User: The target is a bacterial chemoreceptor zinc-binding domain-containing protein, possibly just one domain of it. Its site is a mostly helical surface with an adjoining loop.

Target sequence: MNDSEKKEKINAAISAHFAWFGRIKNAIATGKSEFNPDVVKADSKCEFGQWIYSDMRGMCPNEKVFQDIRTTHAEFHKLASEALSMALSGQQAAATNEIAPSGKLTILSGKLVLLLRQL

Starting minibinder: SLTEEEKKAEEAFTEFLKNQILLREVIQELRRNGGSEEEIEAVKRKFRKKMLEFLSMLEKALERRRERGDKEGDELYDDMLYFMEFQIALFQ

A model of the two together, with the target as the first chain:
Amino acid sequence: MNDSEKKEKINAAISAHFAWFGRIKNAIATGKSEFNPDVVKADSKCEFGQWIYSDMRGMCPNEKVFQDIRTTHAEFHKLASEALSMALSGQQAAATNEIAPSGKLTILSGKLVLLLRQL
Amino acid sequence: SLTEEEKKAEEAFTEFLKNQILLREVIQELRRNGGSEEEIEAVKRKFRKKMLEFLSMLEKALERRRERGDKEGDELYDDMLYFMEFQIALFQ
Repeated sequence: MNDSEKKEKINAAISAHFAWFGRIKNAIATGKSEFNPDVVKADSKCEFGQWIYSDMRGMCPNEKVFQDIRTTHAEFHKLASEALSMALSGQQAAATNEIAPSGKLTILSGKLVLLLRQL
Repeated sequence: SLTEEEKKAEEAFTEFLKNQILLREVIQELRRNGGSEEEIEAVKRKFRKKMLEFLSMLEKALERRRERGDKEGDELYDDMLYFMEFQIALFQ
């Protein structure tokens, strides 16, 4: 994979994961979503997850960076699933707290982006 | 390779993210030490002001980029801008 292809994959991953904030906000506002939390929970189904579990390991500067990306991404999917579930079950304040500036999902997305800049 | 405007935009976004992580840590420490809600709100206001500075830096860099006619990666930079605006709007 050349540097241009790697950068495109990184940018796509960032955009795809930021899209979850809008999806969760919409679920908070409407109480509905086209996304199933049980499916969202799976970190291996998105394109970025497929990259993590295929050839990303060899592209990382060391094993710690790879494992930090993998675990941060997995936790992001877990918390996105939880926030979506909260929104769908009438727990709008709790879901809002997860996507707010100091919220858990927000912090994980920031950490993931910072890790991706090491690739 | 990134242009100077793209580097500045990505740097502003990086600093925004680092400051969000710091905000969470500061709030957690205040709560552990019995900090009042008023003290927490004062920290939030200070960080919101700083976040607005990073947003302004990103907006200026993207304006300069558009003046050159550069369109590559517009979706990513639009998402960064949206995310920063979204987060600032959620400050209480």

Model: The binder meets that site with helices 1 and 3. All structures and binding effects here are computed, not measured. Each step edits the best design so far, the parent, and is compared with it.

User: Explain what E10D with F13L does to binding.

Model: It greatly enhances predicted binding and becomes the parent. The binder's shorter Asp10 keeps the salt bridge to target Arg117 and adds a backbone hydrogen bond. Binder Phe13 lay against target Phe18, whereas Leu13 only grazes Val113 and Arg117. Binder Leu17 and Gln20 gain packing on target Leu114 and Thr106, so the smaller side chains may let helix 1 settle better.

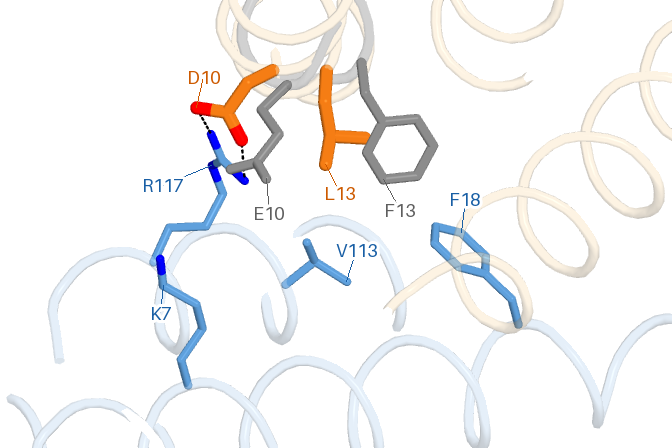
E10D and F13L, old side chains gray and new ones orange, with target Phe18, Val113 and Arg117 in blue. Each close-up shows one of several predicted models, with close polar atoms joined by dashes; the description keeps to bonds found in a majority of the models.

User: Are Q20K, I21W, D79I and F86D together neutral for binding?

Model: No, they are predicted to be very detrimental, with no reliable pose. Binder Ile79 cannot make aspartate's hydrogen bond to target Ser15, and Asp86 puts charge where a ring met target Phe21, Lys25 and Ile99. Either could contribute.

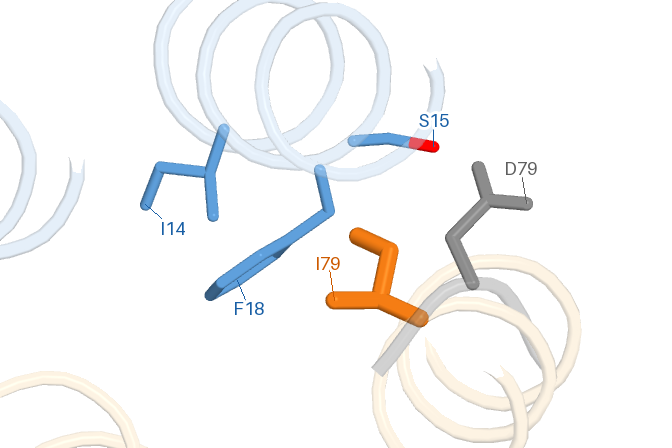
D79I laid onto the parent's pose, with target Ile14, Ser15 and Phe18.

User: With Q20L and I21Y, does the binder become more or less sticky?

Model: Far less sticky, by prediction. Binder position 20 moves from target Thr106 to Pro101, while Tyr21 keeps target Ile107 but loses Lys111. Binder Thr14 and Leu17 both leave target Leu114, suggesting that the bulky ring displaces helix 1.

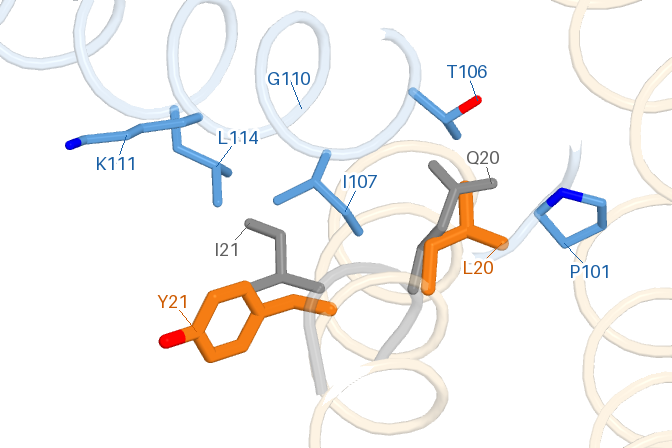
I21Y and Q20L, with target Pro101, Thr106, Ile107 and Lys111.

User: What do L17R, Q20D, F83V and L90V do to affinity?

Model: They sharply reduce predicted affinity, and the binder's placement becomes uncertain. Binder Leu17 sat against target Gly110, Val113 and Leu114, probably a poor home for arginine's charge. The valines also offer less surface to target Phe18, Phe21 and Ile99.

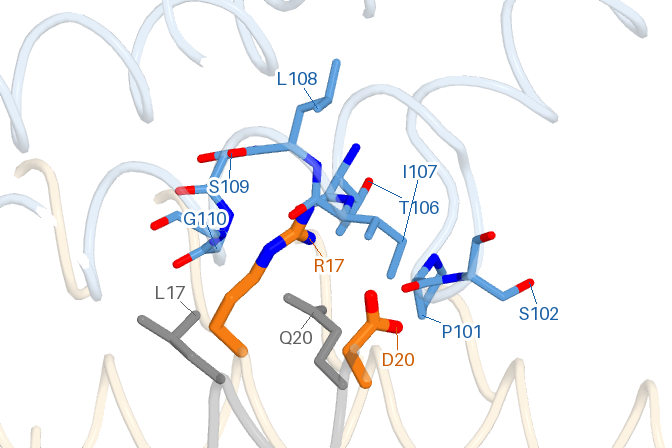
L17R and Q20D laid onto the parent's pose, with target Thr106, Ile107 and Gly110.

User: Is M80I with F83I a gain or a loss for binding?

Model: A large predicted loss. On binder helix 3, position 80 still meets target Phe18, but Ile83 reaches only Phe21, where phenylalanine spanned both target rings. A short, branched side chain seems unable to cover this aromatic patch.

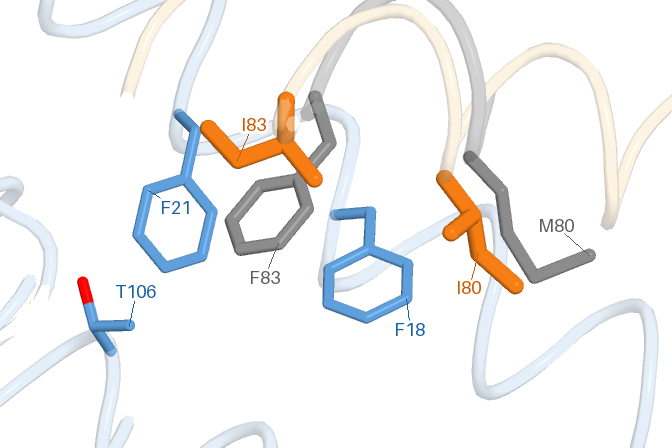
F83I and M80I, with target Phe18, Phe21 and Thr106.

User: Tell me what D79N with F86L does to affinity.

Model: It raises predicted affinity, and both edits carry forward. Binder Asn79 keeps a hydrogen bond to target Ser15, adds one to its backbone and rests against Ala19. Unlike aspartate, its amide can donate hydrogen bonds, which may help. Binder Leu86 retains target Phe21 and Lys25 but gives up Ile99.

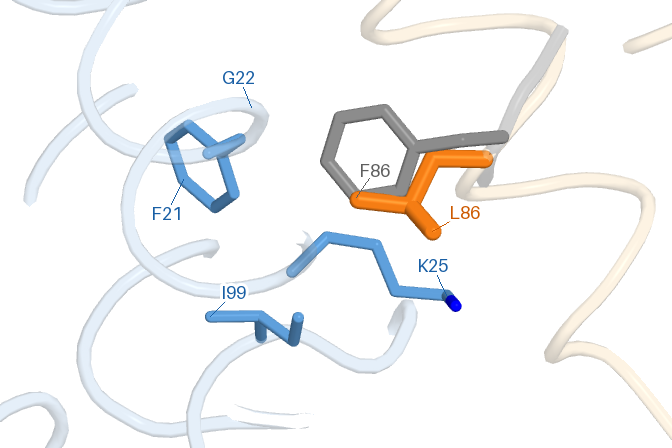
F86L, with target Phe21, Lys25 and Ile99.

User: Explain what D10H, Q20R, Y82F and F83H do to binding.

Model: They severely impair modelled binding, and no dependable pose emerges. Histidine at binder position 10 removes the acid paired with target Arg117. At 83, it brings a more polar ring to the site beside target Phe18 and Phe21. Both are plausible costs.

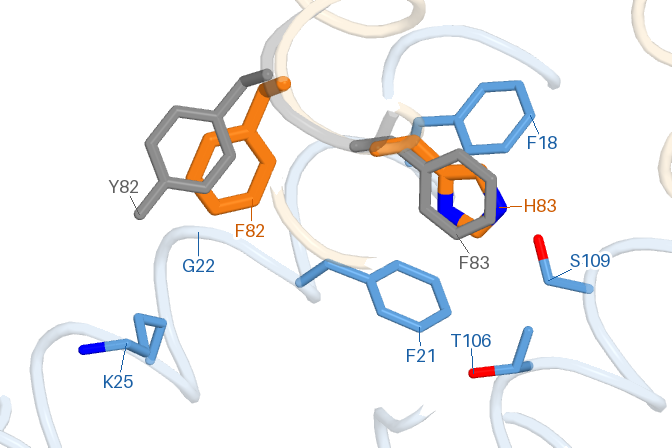
F83H and Y82F laid onto the parent's pose, with target Phe18, Phe21 and Gly22.

User: Is Q87V with L90G a neutral change?

Model: No, it is computed to be highly detrimental. Binder Val87 still meets target Pro101 but loses glutamine's hydrogen bond to the Ile99 backbone. Binder Leu90 covered target Thr96, Ile99 and Ala100, while glycine only brushes Pro101. Together they probably loosen the hold around the target's loop.

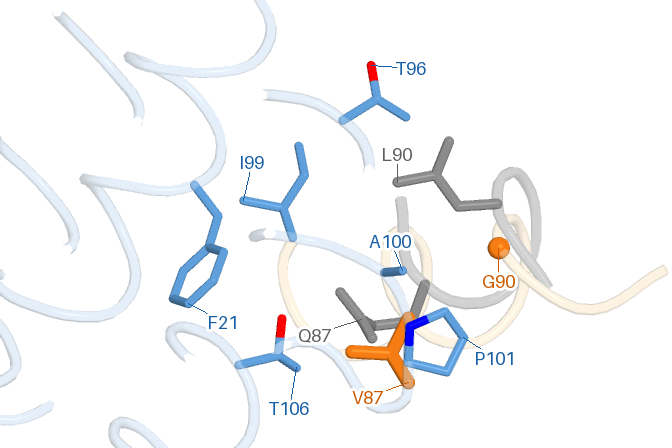
Q87V and L90G, with target Thr96, Ile99, Ala100 and Pro101.

User: With L13D, N79S, F83I and Q87M, how does stickiness change?

Model: It is expected to fall steeply, and the pose is unresolved. The binder loses the amides that bonded to target Ser15 and Ile99, plus the ring against Phe18 and Phe21, so no single cause stands out.

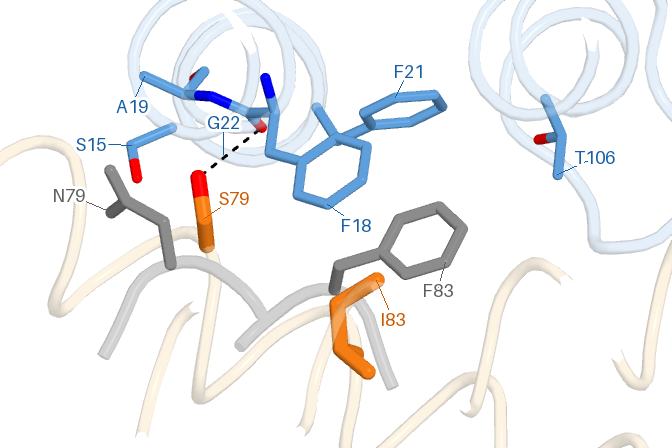
N79S and F83I, with target Ser15, Phe18 and Phe21.

User: What do Q20L, L23Y, G73N and M80E do to affinity?

Model: They raise computed affinity, making a new parent. Binder Leu20 trades target Thr106 for Pro101, Tyr23 only skims target Ser102 as leucine did, and loop residue Asn73 now grazes target Asn11. Binder Glu80 keeps methionine's contact with target Phe18, which binder Leu13 and Leu17 now also reach. Covering that ring may help, though no edit is isolated. Q20L also appeared in a losing pair, so its company seems to matter.

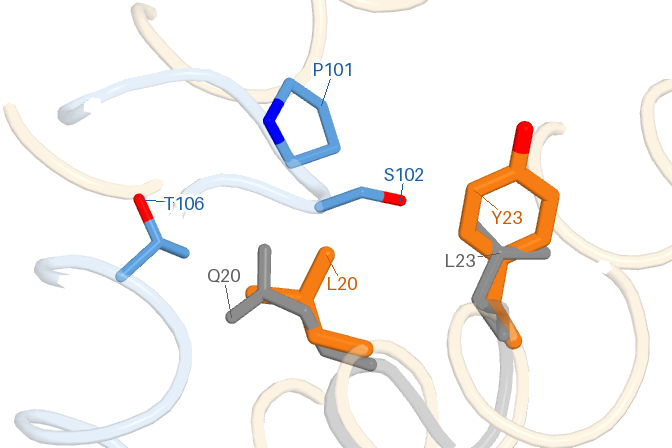
Q20L and L23Y, with target Pro101, Ser102 and Thr106.

User: Is N79S with F83V a gain or a loss?

Model: A heavy loss in predicted binding. Binder Ser79 lacks asparagine's hydrogen bonds to target Ser15 and its contact with Ala19. Binder Val83 retains target Phe18 and Phe21 but loses Thr106. Both side chains may simply be too short.

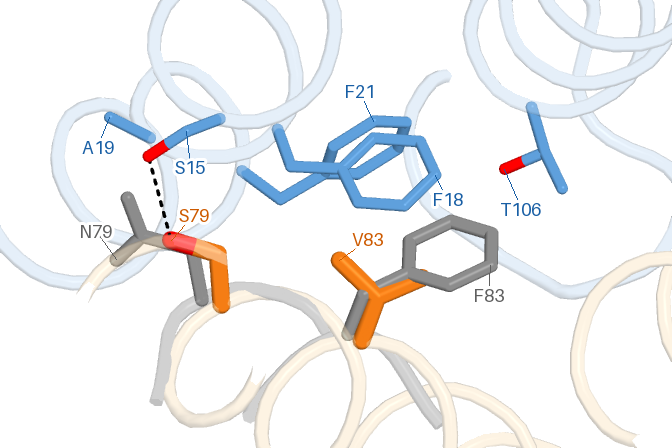
F83V and N79S, with target Ser15, Phe18, Phe21 and Thr106.

User: Tell me what L17E with I21M does to affinity.

Model: It greatly lowers expected affinity, leaving no trustworthy pose. Binder Leu17 nestled against target Phe18, Gly110 and Val113, where burying an acid is probably costly. Methionine may also disturb binder Ile21's fit against target Ile107, Gly110 and Lys111.

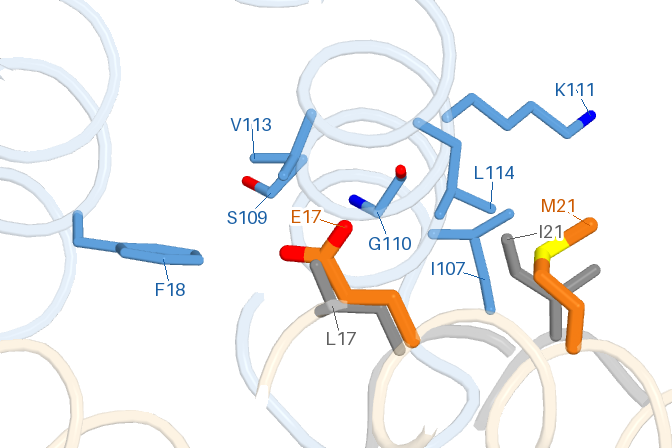
L17E and I21M laid onto the parent's pose, with target Phe18, Ile107, Gly110 and Val113.

User: Explain what L2M with S56A does to binding.

Model: It leaves predicted binding about unchanged, so the parent stays. Binder Met2, in a loop, has only a faint version of leucine's contact with target Lys7, and position 56 on helix 2 has no lasting contact either way. Binder Asp10 loses its salt bridge to Lys7, suggesting that pairing is dispensable.

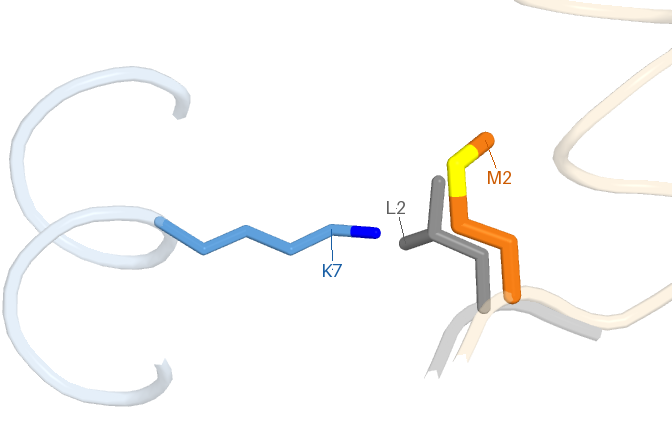
L2M, with target Lys7.

User: Is R32K with E41Q neutral as far as binding goes?

Model: Yes, roughly neutral in the predictions, and the parent is kept. These binder positions, on helices 1 and 2, make no consistent target contact before or after, which probably explains it.

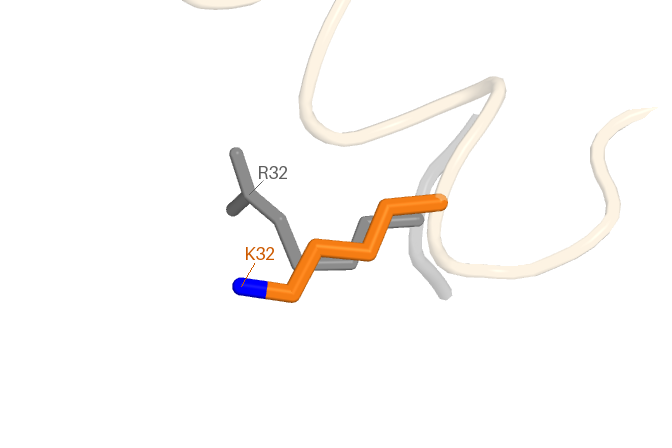
R32K, with no target residue near enough to draw.

User: With L13M, R24Q, F83L and Q87R, is the binder more or less sticky?

Model: Much less sticky as modelled, without a convincing pose. Binder Leu83 lacks the ring that met target Phe18 and Phe21, and Arg87 puts a longer, charged group where glutamine bonded to target Ile99's backbone. Either might spoil the fit.

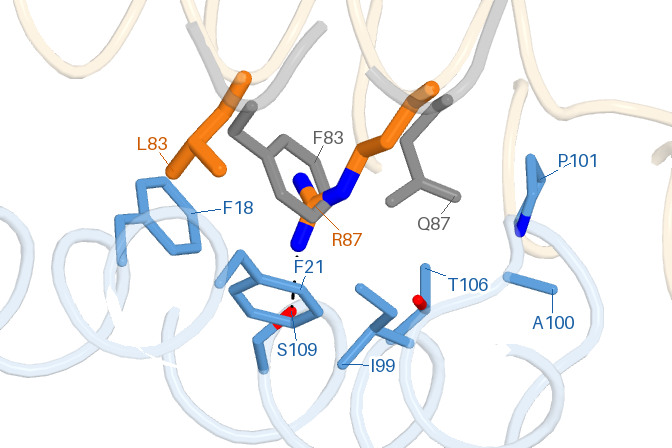
Q87R and F83L, with target Phe18, Phe21, Ile99 and Pro101.

User: What does R24K with E63K do to affinity?

Model: It leaves predicted affinity about the same, and neither edit is kept. Binder Lys24, long and positive like arginine, still lies against target Ser102 and Ile107. Position 63 on binder helix 2 makes no persistent contact with either charge.

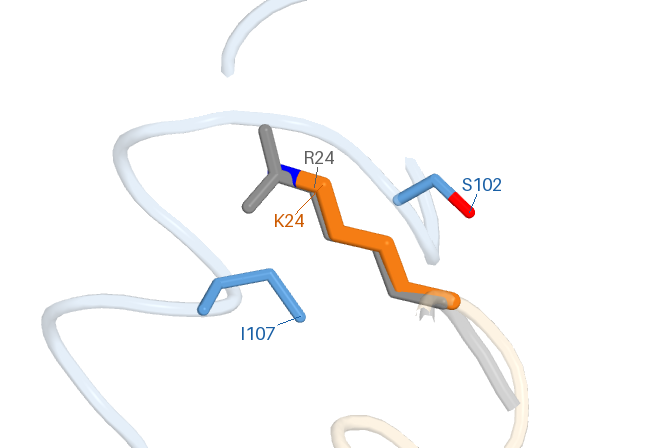
R24K, with target Ser102 and Ile107.

User: Which design is best overall?

Model: The one carrying E10D, F13L, Q20L, L23Y, G73N, D79N, M80E and F86L. Its predicted binding is far better than the start's, and its interface is confidently modelled.

Final sequence: SLTEEEKKADEALTEFLKNLILYREVIQELRRNGGSEEEIEAVKRKFRKKMLEFLSMLEKALERRRERGDKENDELYDNELYFMELQIALFQ

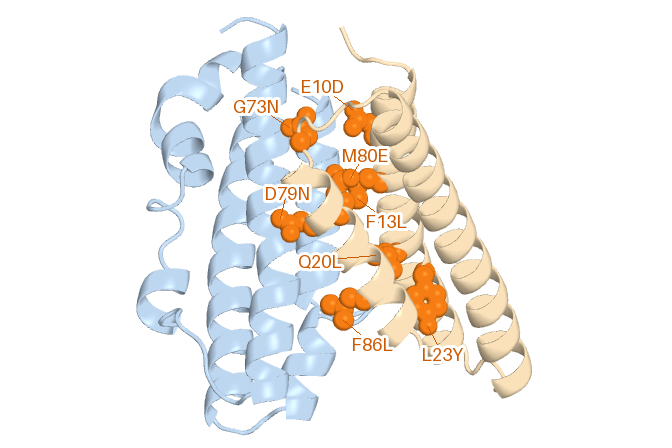
The whole final complex, target pale blue and binder pale orange, with side chains that differ from the start as orange spheres.

User: What does this target want from a binder?

Model: The predictions favor a nonpolar center with polar anchors around it. On binder helix 1, that means Asp10 pairing with target Arg117, leucines at 13 and 17 against target Phe18, and Ile21 against target Ile107 and Lys111.

On binder helix 3, they favor Phe83 across target Phe18 and Phe21, amides at 79 and 87 for hydrogen bonds to target Ser15 and the Ile99 backbone, and leucines at 86 and 90 against target Phe21 and Ile99, respectively. Every variant replacing binder Phe83 fares much worse, though edits always come in groups, so individual preferences remain inferences.

The predictions argue against charge at binder position 17, a bulky aromatic at 21, and shorter side chains at 79, 83, 87 or 90. The edits tried away from the interface bring no clear predicted gain.